# Side-chain swaps in a minibinder against a MarR family regulator

Target, a MarR family transcriptional regulator from Coriobacteriales: MSLTESQLVIGLHRLVQDLDRQTAAVAREHGLTTTQFAVLEALLRKGPLTVGELRESVLSSDGTIPVVIRHLRERGLVVRGRDPADGRRAIVSLTPAGEGLARAVCPTNYQALHERLAAWGPDDQRTMARLIRAYRDANR

Starting binder, 71 residues: SKEEREDLEDMADDIGEKTRKYIKENGSISRKEYRKLFKKLYKSYKELINVDEEEYFEKMYKIDKKEIIDQ

This is the structural model for those sequences.
């Protein structure tokens, strides 16, 4: 592994950790773990989802999502119900309290991340996005 | 309890969804491949449910083989 490759690996890990710290700080200000916030955000963006669909939508370990949903239900932020389109499926939906919290946290989180990423101008951001896509496509 | 019953329903739905997706993408699913999906999901639910892993695997595989896999 080259010196440049070593620097990229270390640097990318530190970048992700920094962005995650920003999201964690914003979520914590609203009484949420990062994973709890991710579930609420997915439901706000995509509407009601099954537990399986939430596991696929959230970039955390599969081993925590059912537990996180149970905790959010206990807090009154989500409910389990039947899909109106298919009454045999159980879906998870935001409550009014859950929707209100997600709508308060999402813009704040997006602004915090924007401020960190603004270290790069728009051309650099587009270059980084292109390189990330190239990596993903080569390593599918 | 009602909550435990709901969690078992959610796990059953979850493995069914993953099994159908696997078959759609790969054409079929073997018992070994099904077990791999099941073990991952069992790990996700085991804090919420009180069932033996192997006993529940055999029960679910029998049902899903009839209702999903052999369809």
């Amino acid at each position: 592994m080259s010196l440049t490759e070593s620097q990229l690996v270390i640097g990318l890990h530190r970048l992700v950790q920094d962005l995650d710290r920003q999201t964690a700080a914003v979520a914590r200000e609203h009484g949420l773990t990062t994973t709890q916030f991710a579930v609420l955000e997915a439901l706000l963006r995509k509407g009601p989802l099954t537990v399986g669909e939430l596991r696929e939508s959230v970039l955390s370990s599969d081993g925590t999502i059912p537990v996180v949903i149970r905790h959010l239900r206990e807090r009154g932020l989500v409910v389990r119900g039947r899909d109106p389109a298919d009454g045999r499926r159980a879906i998870v939906s935001l409550t009014p309290a859950g929707e209100g919290l997600a709508r308060a946290v999402c813009p704040t989180n997006y602004q915090a991340l924007h401020e960190r990423l603004a270290a790069w101008g728009p051309d650099d951001q587009r270059t980084m996005a292109r390189l990330i896509r190239a990596y993903r496509d080569a390593n599918r | 309890s009602k909550e435990e019953r709901e969690d078992l329903e959610d796990m059953a739905d979850d493995i069914g969804e993953k099994t159908r997706k696997y078959i759609k993408e790969n054409g079929s699913i073997s018992r070994k491949e099904y077990r791999k999906l099941f073990k991952k999901l069992y790990k996700s639910y085991k804090e919420l449910i009180n069932v033996d892993e192997e006993e529940y695997f055999e029960k679910m595989y029998k049902i899903d083989k009839k209702e999903i896999i052999d369809q």

The site is rich in arginine. Acidic residues on the binder's first helix face the target's Arg55, Arg70, Arg73, Arg80 and Arg82, while its second helix rests against the target's Pro66 and Val67. Every structure here is a prediction, and every outcome is inferred from those structures without measurement. Each mutant is built on the best design so far, the incumbent, and compared with it.

## 1. Glutamate 17 to histidine, leucine 48 to tyrosine

The binder's Glu17 hydrogen-bonds to the target's Thr50, and Leu48 packs against the target's Pro66, Val67 and Arg70. The mutant ranks worse and has no reliable pose. Tyrosine may crowd the leucine's space, but either swap could be responsible.

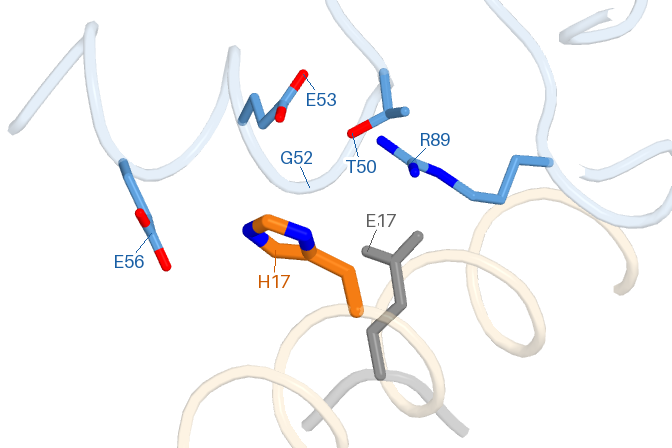
Glutamate 17 to histidine near the target's Thr50, Gly52 and Glu56, with the old side chain gray, the new one orange and target residues blue. These views use one predicted model apiece and draw its polar contacts as dashes; the description keeps to bonds found in a majority of the models.

## 2. Glutamate 9 to proline

Glu9, in the binder's first helix, forms salt bridges with the target's Arg80 and Arg82. The swap is predicted to be deleterious, leaving the binding mode uncertain. Proline removes the charge and also tends to break helices.

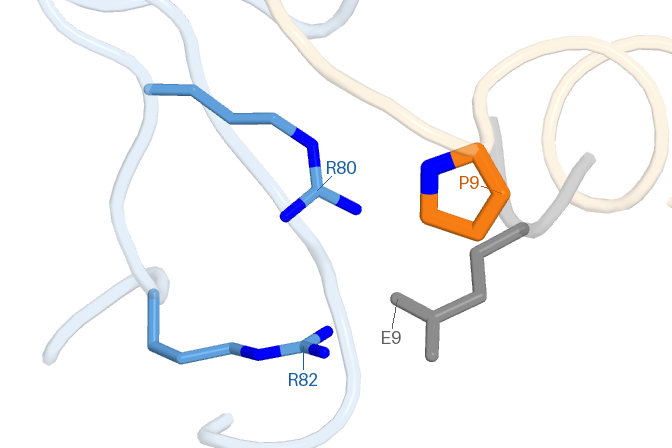
Glutamate 9 to proline, overlaid on the incumbent's pose beside the target's Arg80 and Arg82.

## 3. Glutamate 9 to isoleucine, lysine 21 to tryptophan

Glu9 pairs with the same arginines, while the binder's Lys21 only grazes the target's Glu56. This mutant underperforms in silico, with no dependable placement. Both replacements at position 9 lack the carboxylate, a plausible shared cause, though tryptophan may contribute here.

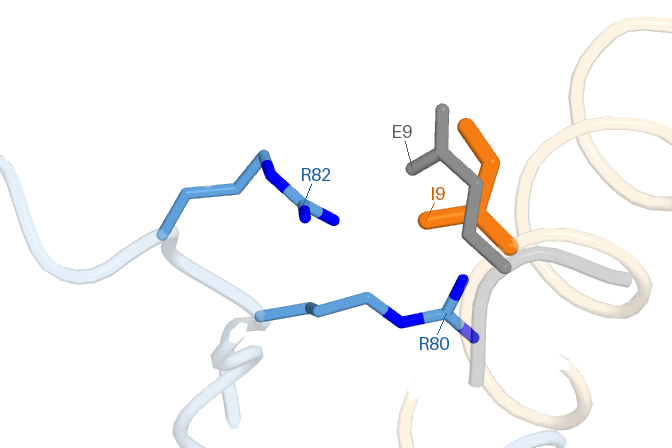
Glutamate 9 to isoleucine beside the target's Arg80 and Arg82.

## 4. Aspartate 14 to serine

Asp14, on the first helix, makes a salt bridge with the target's Arg55. The result is a predicted loss, and the docking is uncertain. Serine is short and neutral, so it probably cannot hold the arginine.

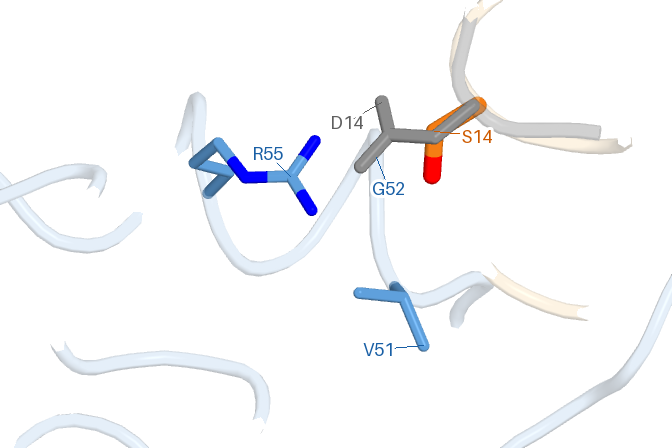
Aspartate 14 to serine near the target's Val51, Gly52 and Arg55.

## 5. Leucine 48 to tryptophan

Leu48 sets the second helix against the target's Pro66, Val67 and Arg70. Tryptophan ranks worse and yields no trustworthy complex. Since it is just as capable of nonpolar contact, its size or shape is the likely problem.

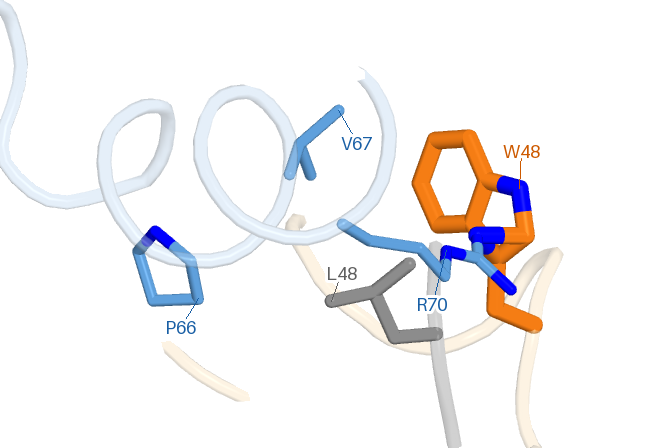
Leucine 48 to tryptophan against the target's Pro66, Val67 and Arg70.

## 6. Glutamate 3 to histidine, lysine 40 to leucine, tyrosine 45 to phenylalanine

The binder's Glu3 lies against the target's Arg70 and Tyr45 against its Pro66, while Lys40 makes no lasting contact. Together the swaps are predicted to be deleterious, and the pose is unresolved. Losing an acid near Arg70 could matter, as could losing the tyrosine hydroxyl, but the effects cannot be separated.

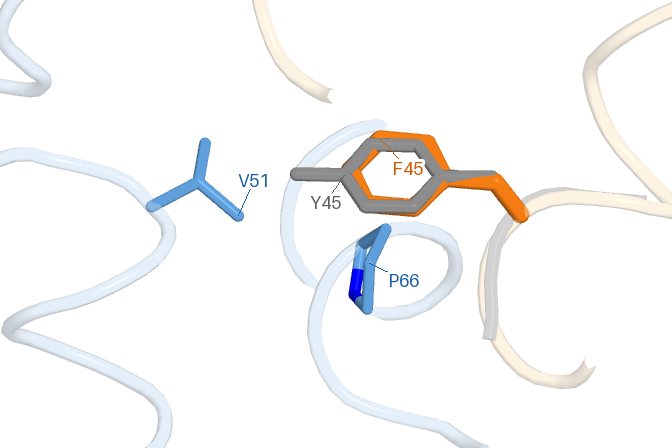
Tyrosine 45 to phenylalanine, overlaid on the incumbent's pose near the target's Val51 and Pro66.

## 7. Tyrosine 22 to phenylalanine

Tyr22 sits in the first helix, with no persistent target contact. The swap brings a predicted gain and becomes the incumbent. Phe22 also stays clear of the target, and the binder's Ser44 loses its contact with the target's Gly63. The contacts do not explain the gain, which may come from packing within the binder.

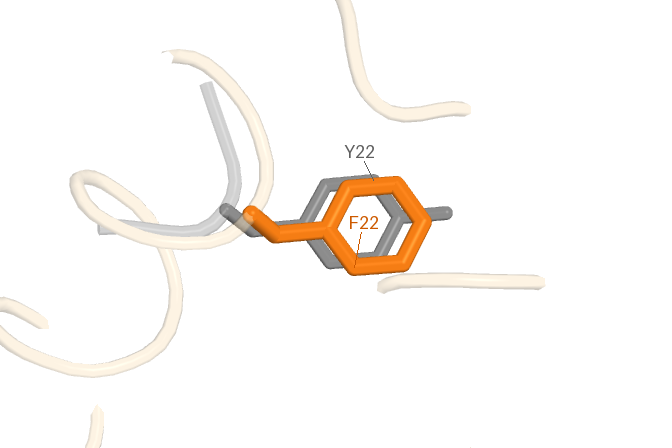
Tyrosine 22 to phenylalanine, with no target residue close enough to show.

## 8. Glutamate 3 to arginine, glutamate 47 to lysine

Glu3 touches the target's Arg70, and Glu47, on the second helix, touches its Val67. The mutant underperforms in silico and cannot be placed with confidence. Both swaps turn an acid into a base, which an arginine-rich surface would be expected to repel.

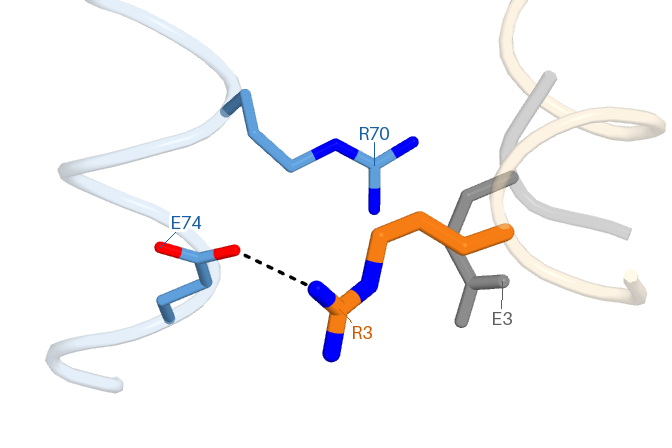
Glutamate 3 to arginine near the target's Arg70 and Glu74.

## 9. Aspartate 14 to valine, glutamate 47 to leucine

In the incumbent, Asp14 contacts the target's Gly52 as well as pairing with Arg55, and Glu47 rests on Val67. The combination is a predicted loss, without a settled pose. Valine, like serine, cannot form the salt bridge, which may be explanation enough; the leucine's effect is unknown.

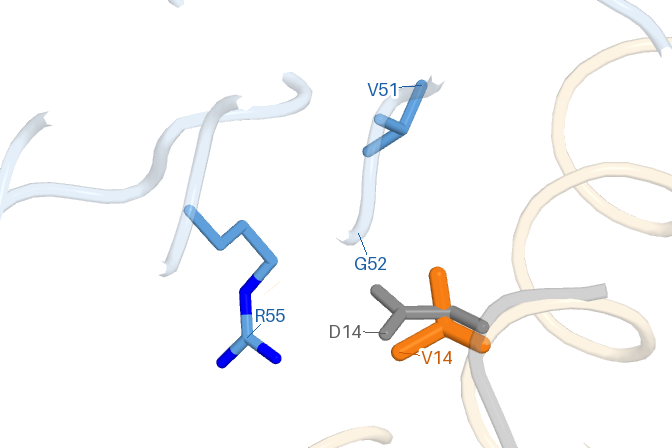
Aspartate 14 to valine near the target's Val51, Gly52 and Arg55.

## 10. Glutamate 6 to threonine

The binder's Glu6 forms salt bridges with the target's Arg73 and Arg80, and also meets Arg80 through packing and a backbone hydrogen bond. The mutant ranks far worse, and no reliable binding mode emerges. Threonine probably lacks both the charge and the reach to span these arginines.

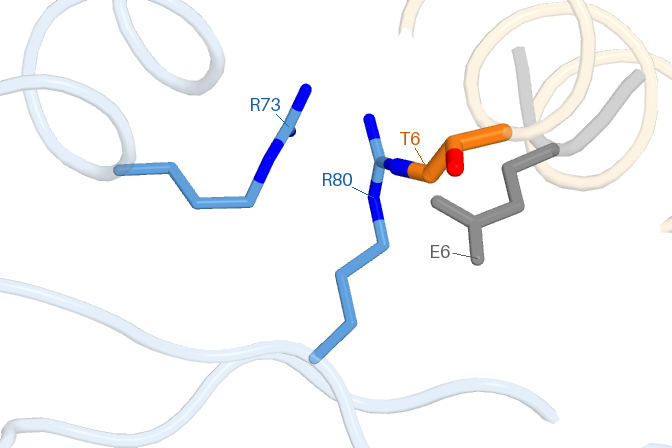
Glutamate 6 to threonine beside the target's Arg73 and Arg80.

## 11. Aspartate 7 to tyrosine, aspartate 14 to glutamate, tyrosine 56 to phenylalanine

Asp7 pairs with the target's Arg70, and Asp14 meets its Arg55 and Gly52. Tyr56, in the binder's third helix, has no stable target contact. The mutant delivers a large predicted gain and is the new incumbent.

Tyr7 trades the salt bridge for packing against Arg70, and Phe56 remains off the interface. Glu14 keeps the aspartate's contacts and also reaches the target's Val51. Elsewhere on the binder, Ser44 gains a hydrogen bond to Arg55 and Glu3 leaves Arg70. Like-charge contacts also disappear, between the binder's Glu17 and the target's Glu53 and between the binder's Lys18 and the target's Arg55. The longer acid may seat Arg55 better, but no swap is tested alone.

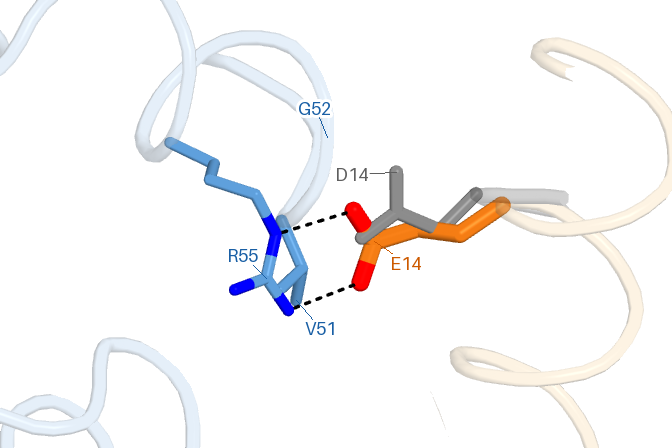
Aspartate 14 to glutamate near the target's Val51, Gly52 and Arg55.

## 12. Methionine 11 to phenylalanine

Met11 lies in the first helix and has no sustained contact with the target. Phenylalanine is predicted to be deleterious. It makes no contact either, but the binder shifts: Glu3 and Glu6 engage the target's Arg70 and Tyr7 reaches its Pro66, while Glu6 and Glu9 lose their salt bridges to Arg80. The rigid ring may disturb the binder's own packing.

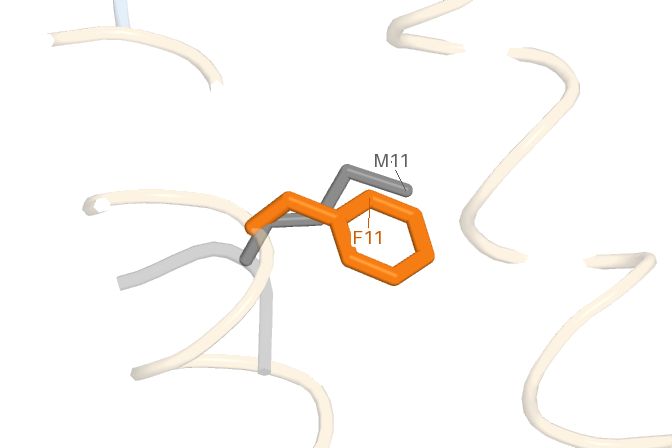
Methionine 11 to phenylalanine, with no target residue within range.

## 13. Glutamate 4 to glutamine

Glu4, near the binder's amino terminus, does not steadily touch the target. This conservative swap produces a large predicted loss. Gln4 stays off the interface, yet the pose moves. Glu3 pairs with the target's Arg70 and Tyr7 meets its Pro66, while Glu6 and Glu9 again let go of Arg80. That release may account for the loss, though the contacts do not show why the swap triggers it.

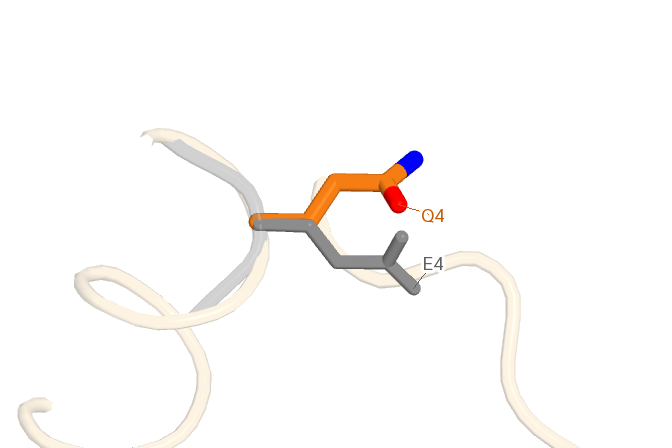
Glutamate 4 to glutamine, with the previous binder overlaid on the new pose and no target residue nearby.

## 14. Glutamate 6 to serine, glutamate 14 to lysine, leucine 48 to tyrosine

Glu6 bridges the target's Arg73 and Arg80, Glu14 pairs with its Arg55, and Leu48 covers its Pro66 and Val67. The mutant underperforms badly in silico, with no credible pose. Each swap is suspect: serine removes an acid, lysine points a positive charge toward Arg55, and tyrosine adds bulk where tryptophan fared poorly.

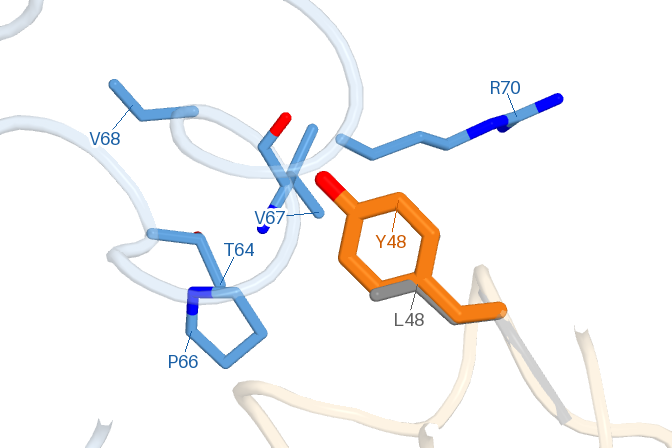
Leucine 48 to tyrosine, overlaid on the incumbent's pose near the target's Pro66, Val67 and Arg70.

## 15. Glutamate 17 to lysine, tyrosine 45 to glutamine

Glu17 now only brushes the target's Thr50 and Gly52, while Tyr45 lies against its Pro66. The pair ranks far worse and leaves the docking unresolved. Aromatic rings stack well on proline, so glutamine may forfeit useful packing, although the added positive charge could also be costly.

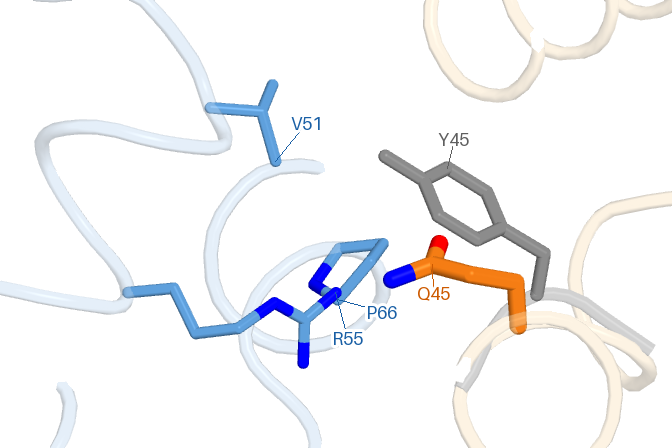
Tyrosine 45 to glutamine, overlaid on the incumbent's pose near the target's Val51, Arg55 and Pro66.

## 16. Tyrosine 7 to aspartate, glutamate 17 to threonine

Tyr7 packs against the target's Arg70, and Glu17 skims its Thr50 and Gly52. The swaps are predicted to be beneficial and are kept. Asp7 restores the original salt bridge with Arg70, Glu3 returns to that arginine, and Thr17 makes no steady contact. The recovered charge pair may be the reason, though the threonine could share the credit. Tyr7 appears not to have been essential to the gain in mutant 11.

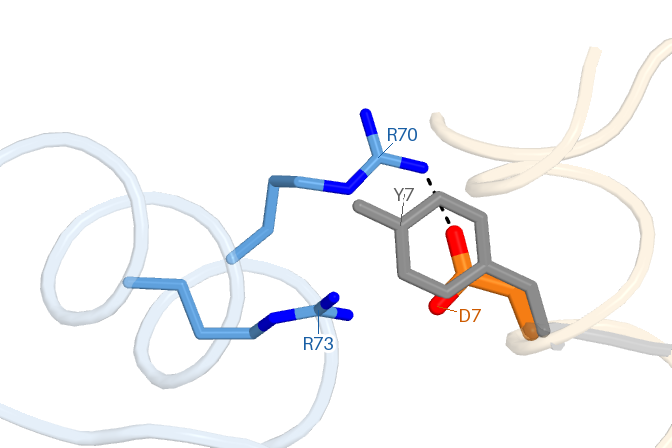
Tyrosine 7 to aspartate beside the target's Arg70 and Arg73.

## The resulting design

The best design overall is mutant 16: SKEEREDLEDMADEIGTKTRKFIKENGSISRKEYRKLFKKLYKSYKELINVDEEEFFEKMYKIDKKEIIDQ

It differs from the start by aspartate 14 to glutamate, glutamate 17 to threonine, tyrosine 22 to phenylalanine and tyrosine 56 to phenylalanine. It ranks far better than the starting binder, and its interface is predicted with confidence.

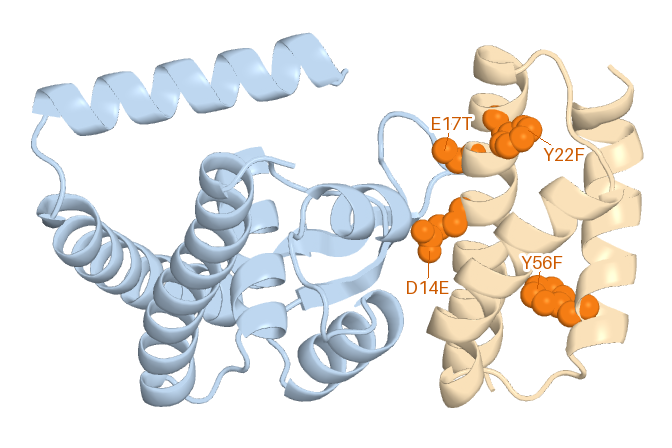
The final complex, with the target pale blue, the binder pale orange and the side chains that differ from the start as orange spheres.

## What this target wants

The predictions favor a row of acids along the binder's first helix: Glu6 for the target's Arg73 and Arg80, Asp7 for Arg70, Glu9 for Arg80 and Arg82, Asp10 for Arg80, and Glu14 for Arg55. The support is clearest at positions 6 and 14, where a lone swap to a small neutral residue brings a predicted loss. Position 7 can accommodate tyrosine, and position 17 need not be acidic.

On the second helix, the favored design keeps the medium-sized, aliphatic Leu48 against the target's Pro66, Val67 and Arg70. The aromatic Tyr45 rests on Pro66, Glu47 lies on Val67, and the small, polar Ser44 hydrogen-bonds to Arg55.

The predictions argue against bases facing the arginines, proline in the first helix, large rings at position 48, and poses that loosen the hold on Arg80. Residues away from the interface also count: the models favor phenylalanine at position 22, along with keeping Glu4 and Met11.